# Designing a minibinder against a DUF177 domain-containing protein

The target is a DUF177 domain-containing protein from Candidatus Amoebophilus.

Target sequence: MIKLHEMVIQVPRTDTGSSQEVYQLDDTFFKLFEGNLLETGKLNVNIKLDKTPRHIQLLFSIQGEIELSCDRTLEPFNYPINIERVVHFKIGDEDKELDMDLYMIERQASSIQVAQHIYDFVNLSIPMKRLHPRFADEEEDID

Starting binder sequence: GLTFKEILKNAIKHFEKLRKKEDGKVSFEKLADNAYRLFRYRKYDFKEQGGKDSEPIDKEEFKEILKKYLANQ

Structure prediction before any mutation:
Amino acid sequence: MIKLHEMVIQVPRTDTGSSQEVYQLDDTFFKLFEGNLLETGKLNVNIKLDKTPRHIQLLFSIQGEIELSCDRTLEPFNYPINIERVVHFKIGDEDKELDMDLYMIERQASSIQVAQHIYDFVNLSIPMKRLHPRFADEEEDID
Amino acid sequence: GLTFKEILKNAIKHFEKLRKKEDGKVSFEKLADNAYRLFRYRKYDFKEQGGKDSEPIDKEEFKEILKKYLANQ
């Protein structure tokens, strides 16, 4: 069972460098988040950290599938996930969020927590209208 | 073509789905935080794609919109 405090990526102590983390996530990951529509899924997550003297970049690559409930019939169906997202950190004097994908991180920071970013990016990939694939052609007929 | 109003409406709809699924077991604050994070990301993407007429809705204003939505149910 994966735990939130274990989901970190190491920040190199040098002025430049890189790190990588790989996670295979299942249903237990989604249970870490309250108020979540996602309960079931299997995800491969690759996170690449690249550091320069003033900046850290995290590249999230997430592939797999999740189970959604059809908005029309409530029946479950599998939805494929294949996304890439970038988060930027300016190296400065404090930890804070500057914008949606831009943060400030302390110069002394040894690691970055990644669990919330993964969760957010998966949720962003979900379509606003969740329909079982068998209804895919109905939008063409209706419109 | 997604519009800003559609992004907001879909965030409210997302909140309602969470609320119904959790059946009162998760606080308003946590449900609102989830919906706001989605709204904030989609608003950011909308602006990055050249979207116009976005409203500056912060977290507290978003929560007030959700409270009004609930009061009118």
């Amino acid at each position: 069972m994966i735990k939130l405090h274990e989901m970190v990526i190491q920040v190199p102590r040098t002025d430049t460098g890189s790190s990588q983390e790989v996670y295979q996530l299942d249903d237990t990951f989604f249970k870490l988040f309250e108020g979540n529509l996602l309960e079931t899924g299997k995800l491969n997550v690759n996170i690449k950290l690249d550091k320069t003297p003033r900046h850290i970049q995290l590249l999230f690559s997430i592939q797999g599938e999740i189970e959604l409930s059809c908005d029309r019939t409530l029946e479950p169906f599998n939805y494929p996930i294949n996304i890439e997202r970038v988060v930027h950190f300016k190296i400065g004097d404090e930890d804070k969020e500057l914008d949606m994908d831009l943060y400030m991180i302390e110069r002394q920071a040894s690691s970055i927590q990644v669990a919330q970013h993964i969760y957010d990016f998966v949720n962003l990939s979900i379509p606003m209208k969740r329909l079982h694939p068998r209804f895919a052609d109905e939008e063409e007929d209706i419109d | 073509g997604l519009t800003f109003k559609e992004i907001l409406k879909n965030a409210i709809k997302h909140f309602e789905k969470l609320r119904k699924k959790e059946d009162g077991k998760v606080s308003f604050e946590k449900l609102a935080d989830n919906a706001y994070r989605l709204f904030r990301y989609r608003k950011y993407d909308f602006k990055e794609q050249g979207g116009k007429d976005s409203e500056p809705i912060d977290k507290e204003e978003f929560k007030e919109i959700l409270k009004k939505y609930l009061a009118n149910q």

All structures and binding outcomes here are computer predictions, not measurements.

## Mutant 1

Problem. Do His14→Leu in the binder's first helix and Arg40→Phe in its second improve on the starting design's affinity?

Solution. No, predicted affinity drops, and the starting design remains the incumbent, the best so far. His14 touches target Leu37 and hydrogen-bonds to Arg130, while binder Arg40 pairs with target Glu97 and rests on Met100. Neither replacement can make those polar bonds, but the mutant has no reliable pose to confirm a cause.

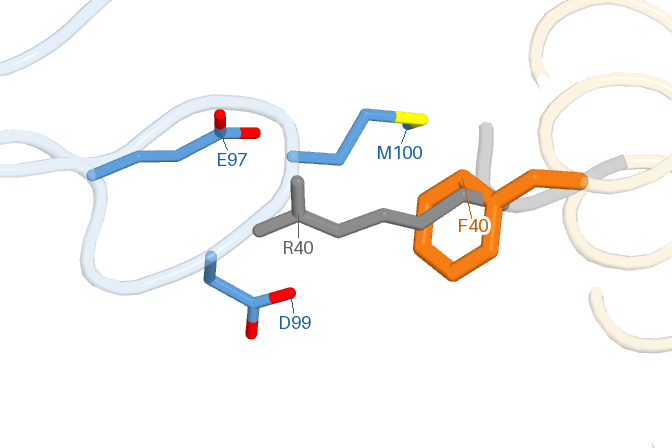
Arg40→Phe near target Glu97, Asp99 and Met100, with the old side chain gray, the new one orange and target residues blue. The close-ups each come from a single predicted structure, whose polar contacts are dashed; the text follows the consensus of the predictions, so the two can differ.

## Mutant 2

Problem. If Asn10→Lys in helix 1 and Arg42→Tyr in helix 2 were the only differences from the incumbent, would binding remain the same?

Solution. No, it is predicted to decrease. Both original residues lean on target Met128, and binder Arg42 also hydrogen-bonds to the backbone of target Ile126. The mutant's placement is too uncertain to show what replaces these contacts.

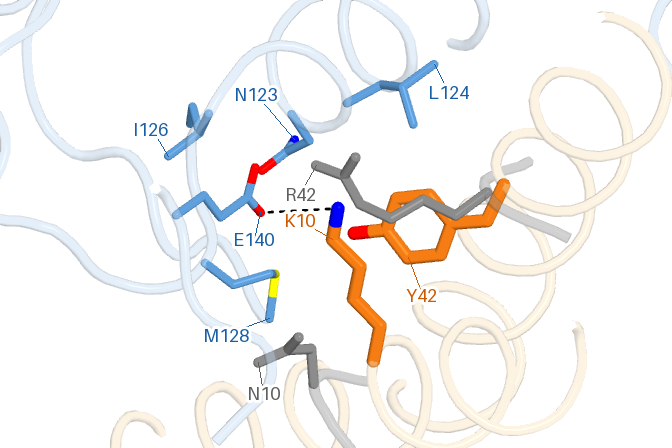
Arg42→Tyr and Asn10→Lys with target Asn123, Leu124, Ile126, Met128 and Glu140.

## Mutant 3

Problem. Does the mutant with Glu22→Asn in helix 1 and Tyr41→Asp in helix 2 hold the target more tightly?

Solution. Seemingly not; its predicted grip loosens. Glu22 touches target Gly35, and binder Tyr41 lies against target Met100, Asp120, Phe121 and Leu124. No dependable pose emerges, but a small acid seems ill suited to a greasy patch that already holds a negative charge.

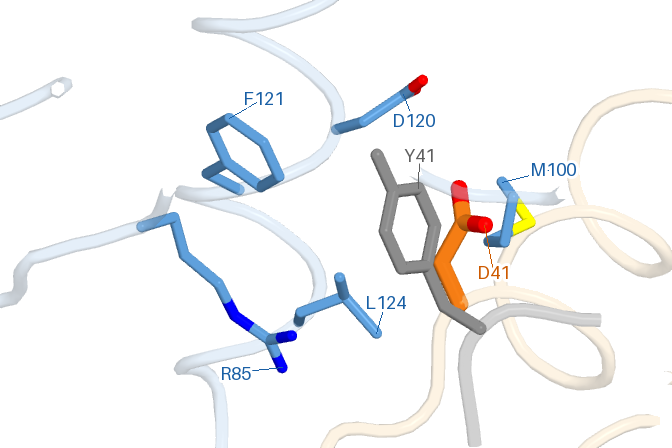
Tyr41→Asp, laid onto the earlier design's pose, with target Arg85, Met100, Asp120, Phe121 and Leu124.

## Mutant 4

Problem. Do Asn10→Arg and Arg40→His improve affinity?

Solution. No, computed affinity falls, and the binder's position is uncertain. Histidine is shorter than arginine and mostly neutral, so it probably cannot sustain the salt bridge to target Glu97. The substitution beside target Met128 could also be responsible.

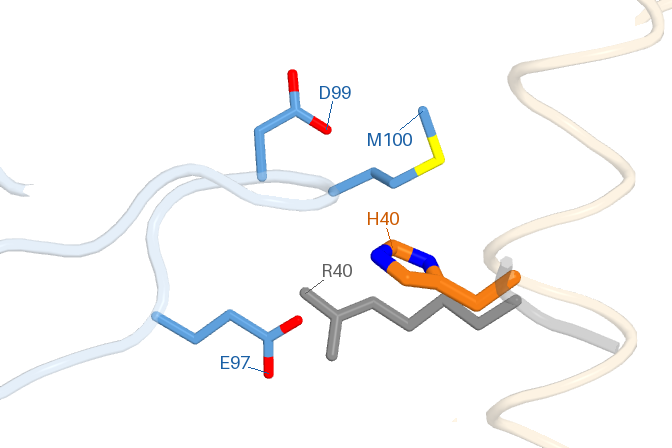
Arg40→His with target Glu97, Asp99 and Met100.

## Mutant 5

Problem. With only Arg40→Ile and Tyr41→Phe changed, would binding stay the same?

Solution. No, it is expected to weaken, again without a trustworthy pose. Isoleucine cannot pair with target Glu97, and phenylalanine keeps the ring but lacks the hydroxyl. Every replacement of binder Arg40 so far gives up its charge, a plausible shared cause, though each comes with another substitution.

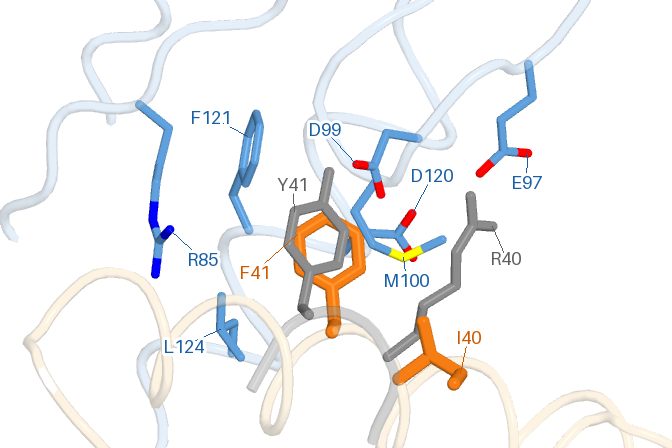
Tyr41→Phe and Arg40→Ile with target Arg85, Glu97, Asp99, Met100, Asp120, Phe121 and Leu124.

## Mutant 6

Problem. Do His14→Phe and Glu22→Tyr, both in helix 1, give a tighter hold?

Solution. Seemingly yes, by a large predicted margin, and this mutant becomes the incumbent. Phe14 stays against target Leu37 but gives up the hydrogen bond to Arg130. Binder Tyr22 keeps the contact with target Gly35 and now also covers Asn36, bonding to its backbone.

Nearby, binder Leu31 reaches target Gly35, and binder Asn34 touches target Asn36 and bonds to the Glu34 backbone. Binder Lys30 loses its salt bridge to that glutamate. The rings plausibly seat this target loop better, though their shares cannot be separated.

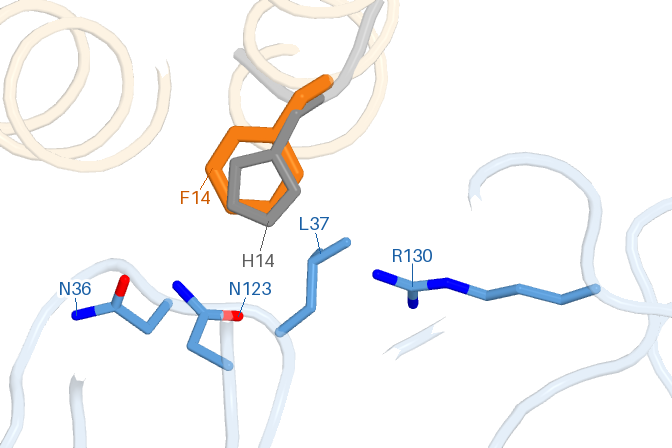
His14→Phe with target Asn36, Leu37, Asn123 and Arg130.

## Mutant 7

Problem. Do the helix 2 charge reversals Lys43→Glu and Glu48→Lys improve affinity?

Solution. Yes, predicted affinity improves, and both pass into the new incumbent. Neither original residue has a lasting target contact, nor does Glu43. Lys48, however, forms a salt bridge with target Asp101. A positive charge beside this acidic stretch is the likelier explanation, although it is not tested alone.

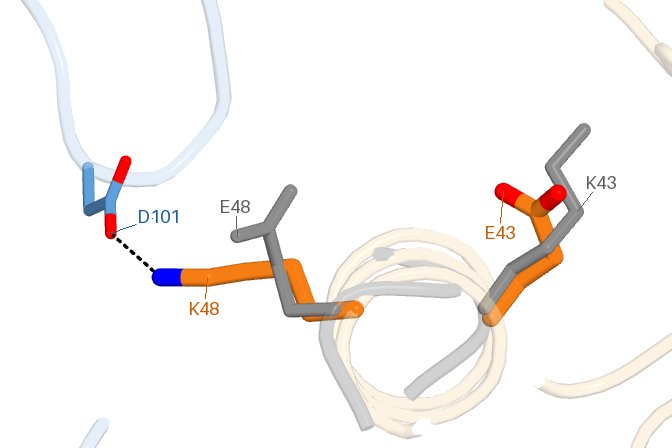
Glu48→Lys and Lys43→Glu with target Asp101.

## Mutant 8

Problem. Would Asn34→Phe and Arg42→Asn, both in helix 2, leave binding unchanged?

Solution. No, modelled binding decreases sharply. The incumbent's Asn34 hydrogen-bonds to the backbone of target Glu34 and Gly35, and its Arg42 reaches target Met128. A phenyl ring cannot make those bonds, and asparagine has less reach than arginine. With no credible pose, these reasons remain conjecture.

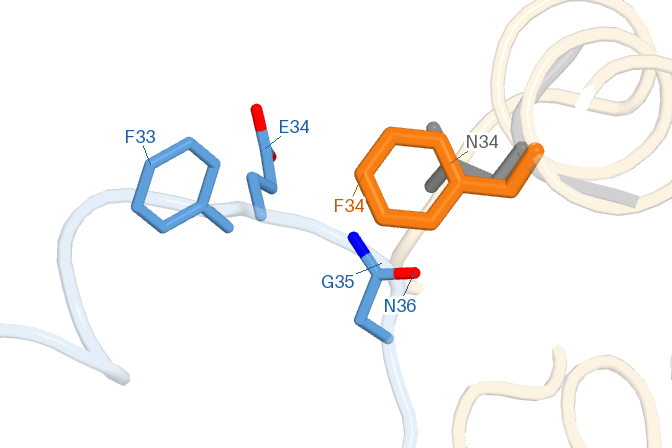
Asn34→Phe, laid onto the earlier design's pose, with target Phe33, Glu34, Gly35 and Asn36.

## Mutant 9

Problem. Does the mutant with Leu2→Ile in the N-terminal loop and Tyr44→Phe in helix 2 grip more tightly?

Solution. Seemingly yes; predicted binding strengthens, making this the incumbent. Ile2 touches target Met128 just as leucine does. Binder Phe44 keeps tyrosine's contacts with target Asp99, Met100 and Asp101 but loses the hydrogen bond to Asp101. The hydroxyl appears dispensable, yet the contacts do not explain the gain.

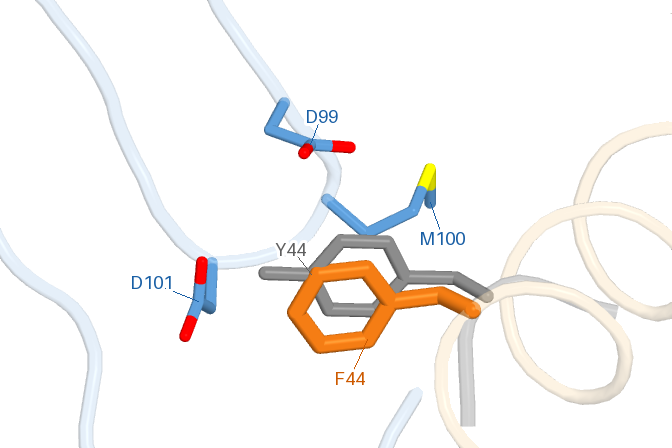
Tyr44→Phe with target Asp99, Met100 and Asp101.

## Mutant 10

Problem. Do Tyr22→Asn and Asn34→Pro raise affinity?

Solution. No, predicted affinity drops steeply. Both new residues merely graze target Gly35, and their predecessors' hydrogen bonds to that loop's backbone vanish. Binder Leu31 and Arg37 also lose packing, and restored bonds from binder Lys30 and Arg42 do not compensate. Proline donates no hydrogen bond and may distort helix 2 as well.

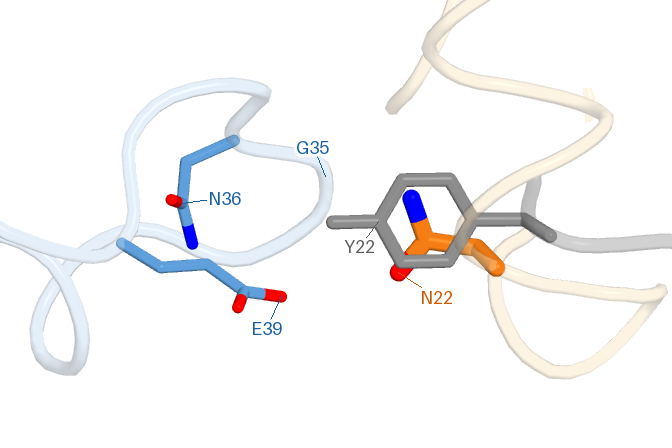
Tyr22→Asn with target Gly35, Asn36 and Glu39.

## Mutant 11

Problem. If Leu18→Met in helix 1 and Arg42→Phe were the only differences, would binding hold steady?

Solution. No, a large decrease is predicted. Met18 adds target Gly35 to leucine's contacts with Asn36 and Leu37, and binder Phe42 adds target Leu124 while keeping Met128. Elsewhere, binder Ile2, Tyr22 and Leu38 lose their packing on target Met128, Asn36 and Asn123, respectively. The new side chains may gain contacts by displacing their neighbors.

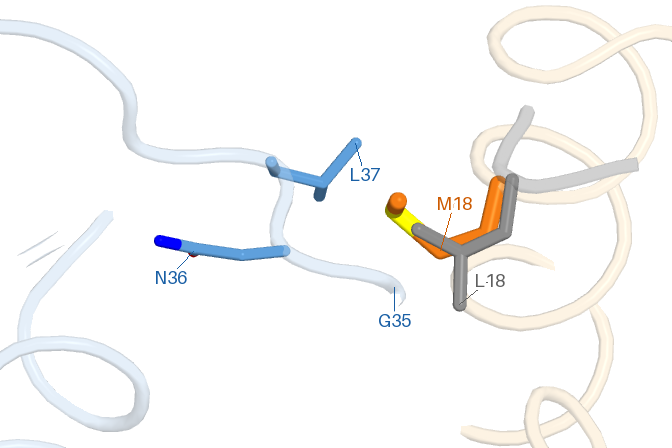
Leu18→Met with target Gly35, Asn36 and Leu37.

## Mutant 12

Problem. Does pairing Tyr22→Leu with Leu38→Arg in helix 2 tighten the hold?

Solution. Seemingly not; the modelled grip loosens greatly. Leu22 touches target Gly35, Asn36 and Leu37 but lacks tyrosine's hydrogen bond. Binder Arg38 trades packing on target Asn123 and Leu124 for backbone bonds to Asn123 and Ile126. Binder Phe14 shifts from target Leu37 to Met128, and binder Lys21 loses its salt bridge to target Glu39, suggesting that helix 1 is reseated.

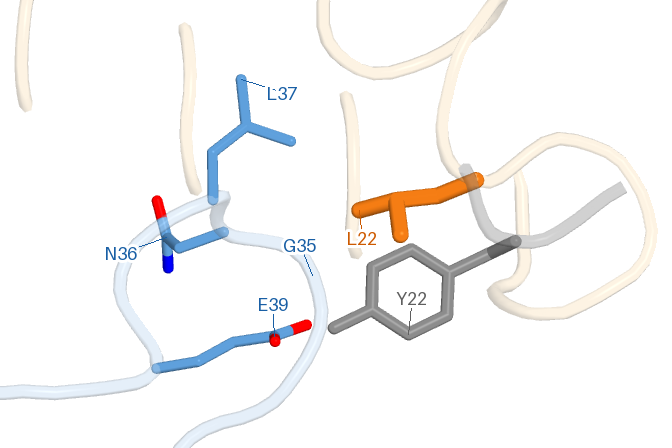
Tyr22→Leu with target Gly35, Asn36, Leu37 and Glu39.

## Mutant 13

Problem. Is affinity improved by Leu38→Phe and Phe44→Leu?

Solution. No, computed affinity is much lower. Phe38 touches target Met128 instead of Asn123 and Leu124, while binder Ile2 and Arg42 both lose Met128, perhaps crowded out by the ring. Binder Leu44 keeps only target Asp101, leaving Asp99 and Met100. New bonds from binder Arg40 and Arg42 do not make up the difference.

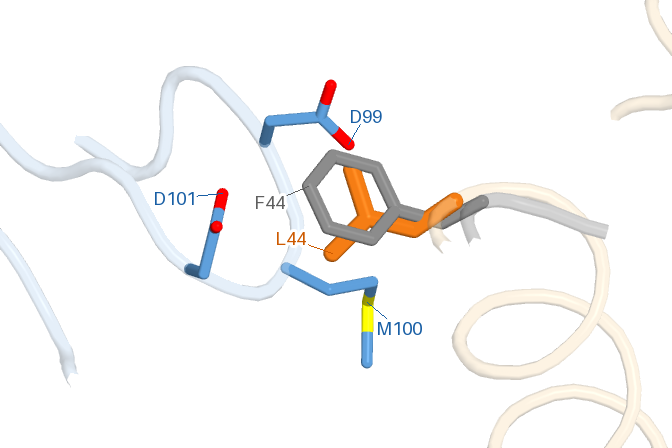
Phe44→Leu with target Asp99, Met100 and Asp101.

## Mutant 14

Problem. Would binding be the same with Tyr22→Asn and, in helix 2, Asp45→Gln?

Solution. No, it is predicted to fall substantially. Asn22 retains target Gly35 but loses Asn36. Neutral Gln45 finds no stable partner, whereas aspartate forms a salt bridge with target Arg85. Binder Tyr41 also loses the incumbent's hydrogen bond to the target Met100 backbone, so the acid may help position helix 2.

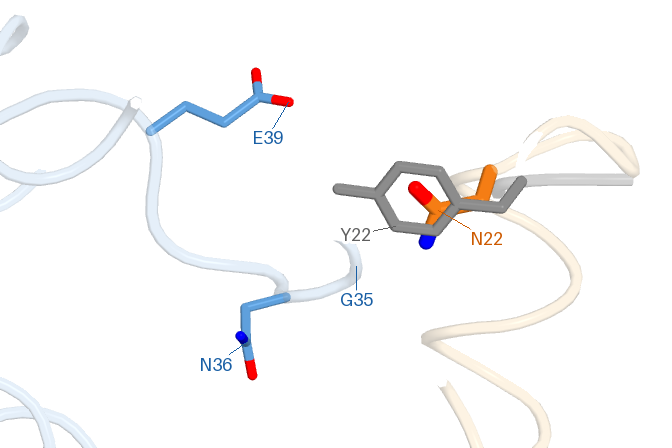
Tyr22→Asn with target Gly35, Asn36 and Glu39.

## Mutant 15

Problem. Does the mutant with Lys17→Arg in helix 1 and Tyr22→Asn hold on more tightly?

Solution. Seemingly not; its predicted grip weakens. Like lysine, Arg17 touches target Leu37 and pairs with Asp71, but it now presses against the similarly charged target Arg130. Binder Asn22 keeps the backbone bond to target Asn36 this time, without packing on it. Charge repulsion or the missing ring could account for the loss.

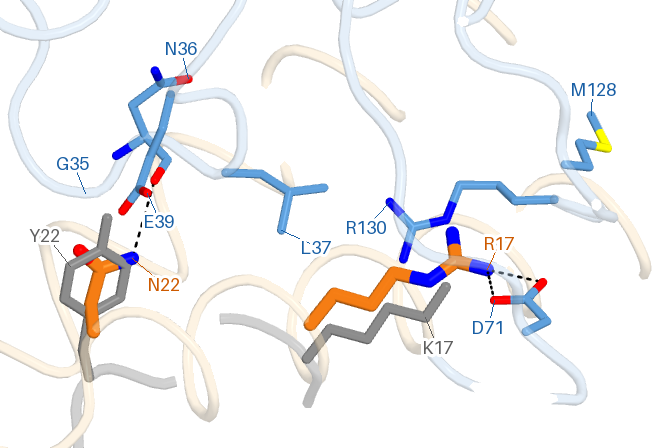
Lys17→Arg and Tyr22→Asn with target Gly35, Asn36, Leu37, Glu39, Asp71, Met128 and Arg130.

## Mutant 16

Problem. Do Leu18→Met and Tyr22→Ser improve affinity?

Solution. No, expected affinity declines. Met18 touches target Gly35 and Leu37 instead of Asn36 and Leu37, and binder Ser22 makes no persistent contact. Neither position now covers target Asn36. Serine offers a hydroxyl but is probably too short to stand in for tyrosine.

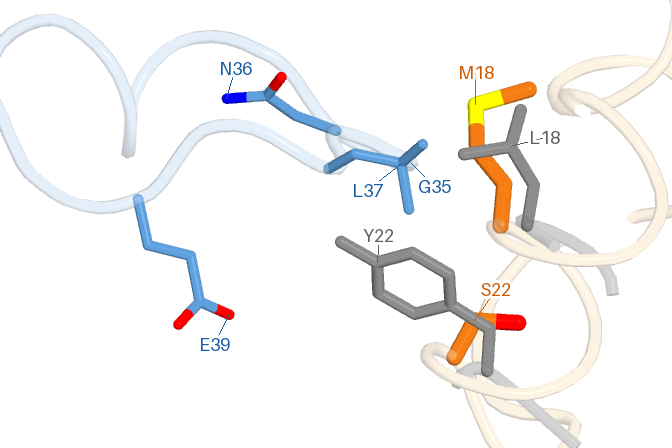
Leu18→Met and Tyr22→Ser with target Gly35, Asn36, Leu37 and Glu39.

## Mutant 17

Problem. If only Tyr41→Lys and Phe44→Trp were changed, would binding remain the same?

Solution. No, it decreases in the prediction. Lys41 gains a salt bridge to target Asp120 but loses Phe121 and the backbone bond to Met100. Binder Trp44 keeps target Asp99 and Met100 but leaves Asp101. The added charge pair apparently cannot repay the poorer fit.

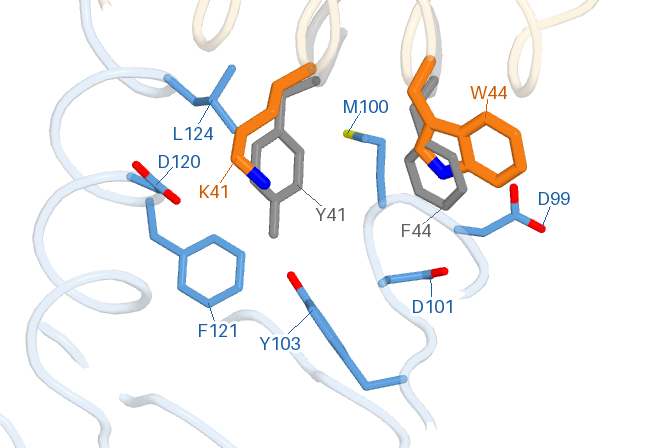
Tyr41→Lys and Phe44→Trp with target Asp99, Met100, Asp101, Tyr103, Asp120, Phe121 and Leu124.

## Mutant 18

Problem. Do Asp45→Gly and Lys48→Leu give a firmer grip?

Solution. Seemingly not; the computed grip is far looser. The salt bridges to target Arg85 and Asp101 both disappear, and neither new residue keeps a steady contact. Binder Tyr41 again loses its backbone bond to target Met100. The two charges plausibly anchor this part of helix 2, which glycine may also destabilize.

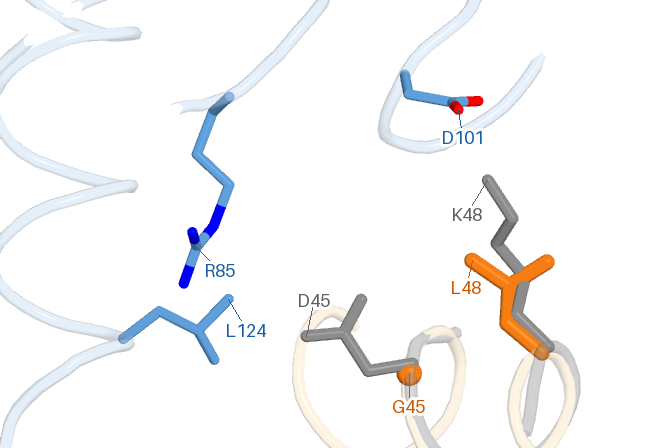
Asp45→Gly and Lys48→Leu with target Arg85, Asp101 and Leu124.

## Mutant 19

Problem. Do Arg42→Gln and Phe44→Val increase affinity?

Solution. No, predicted affinity drops. Gln42 leaves target Met128 and only brushes Leu124, and binder Ile2 loses Met128 too. Binder Val44 retains just target Met100. Both side chains seem too small to cover the same surface, and a new salt bridge from binder Arg40 to target Asp99 does not compensate.

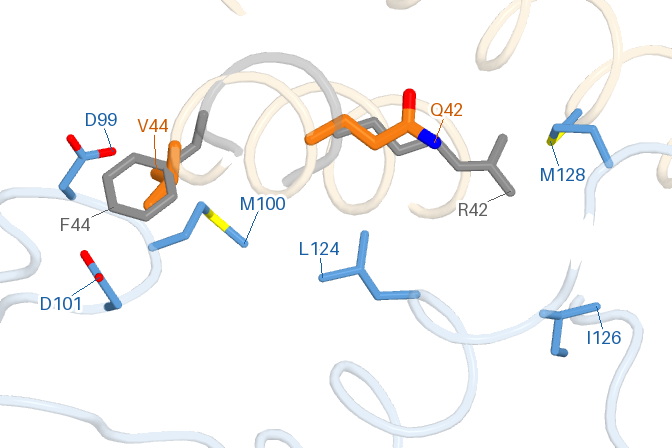
Phe44→Val and Arg42→Gln with target Asp99, Met100, Asp101, Leu124, Ile126 and Met128.

## The final design

The best design is mutant 9, carrying Leu2→Ile, His14→Phe, Glu22→Tyr, Lys43→Glu, Tyr44→Phe and Glu48→Lys. Its interface is modelled with confidence, and it is predicted to bind far better than the starting design.

Final binder sequence: GITFKEILKNAIKFFEKLRKKYDGKVSFEKLADNAYRLFRYREFDFKKQGGKDSEPIDKEEFKEILKKYLANQ

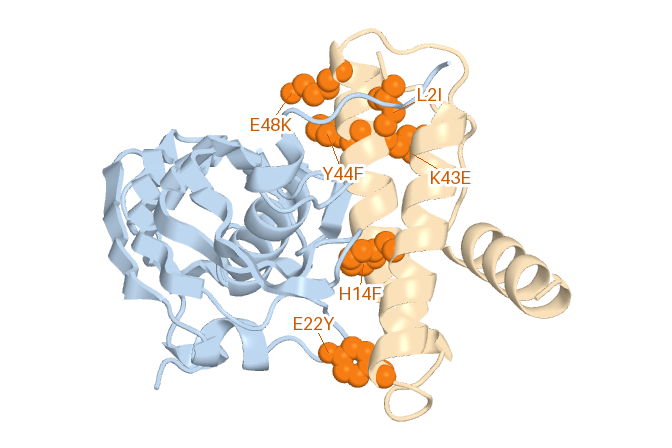
The final complex, with the target pale blue, the binder pale orange and side chains that differ from the start as orange spheres.

## What the target wants

Because the substitutions come in pairs, preferences at single positions are inferences. Along the target loop from Glu34 to Leu37, the predictions favor a binder with aromatic Phe14 and Tyr22, a leucine at 18, and Asn34 to hydrogen-bond to the loop's backbone.

On the patch around target Met100, Phe121 and Leu124, they favor binder Tyr41, with Leu38 and Phe44 to either side. Target Met128 is covered by binder Ile2, Asn10 and the long side chain of Arg42.

Around these contacts, the predictions favor complementary charges. Binder Lys17, Lys21, Arg37, Arg40 and Lys48 meet target Asp71, Glu39, Asp120, Glu97 and Asp101, respectively, and binder Asp45 meets target Arg85.

They disfavor shrinking binder Tyr22, enlarging Leu38, making Phe44 larger or smaller, replacing Asn34, Tyr41 or Arg42, and removing the charges at 40, 45 and 48. An extra contact is a poor bargain when it comes with the loss of neighboring ones.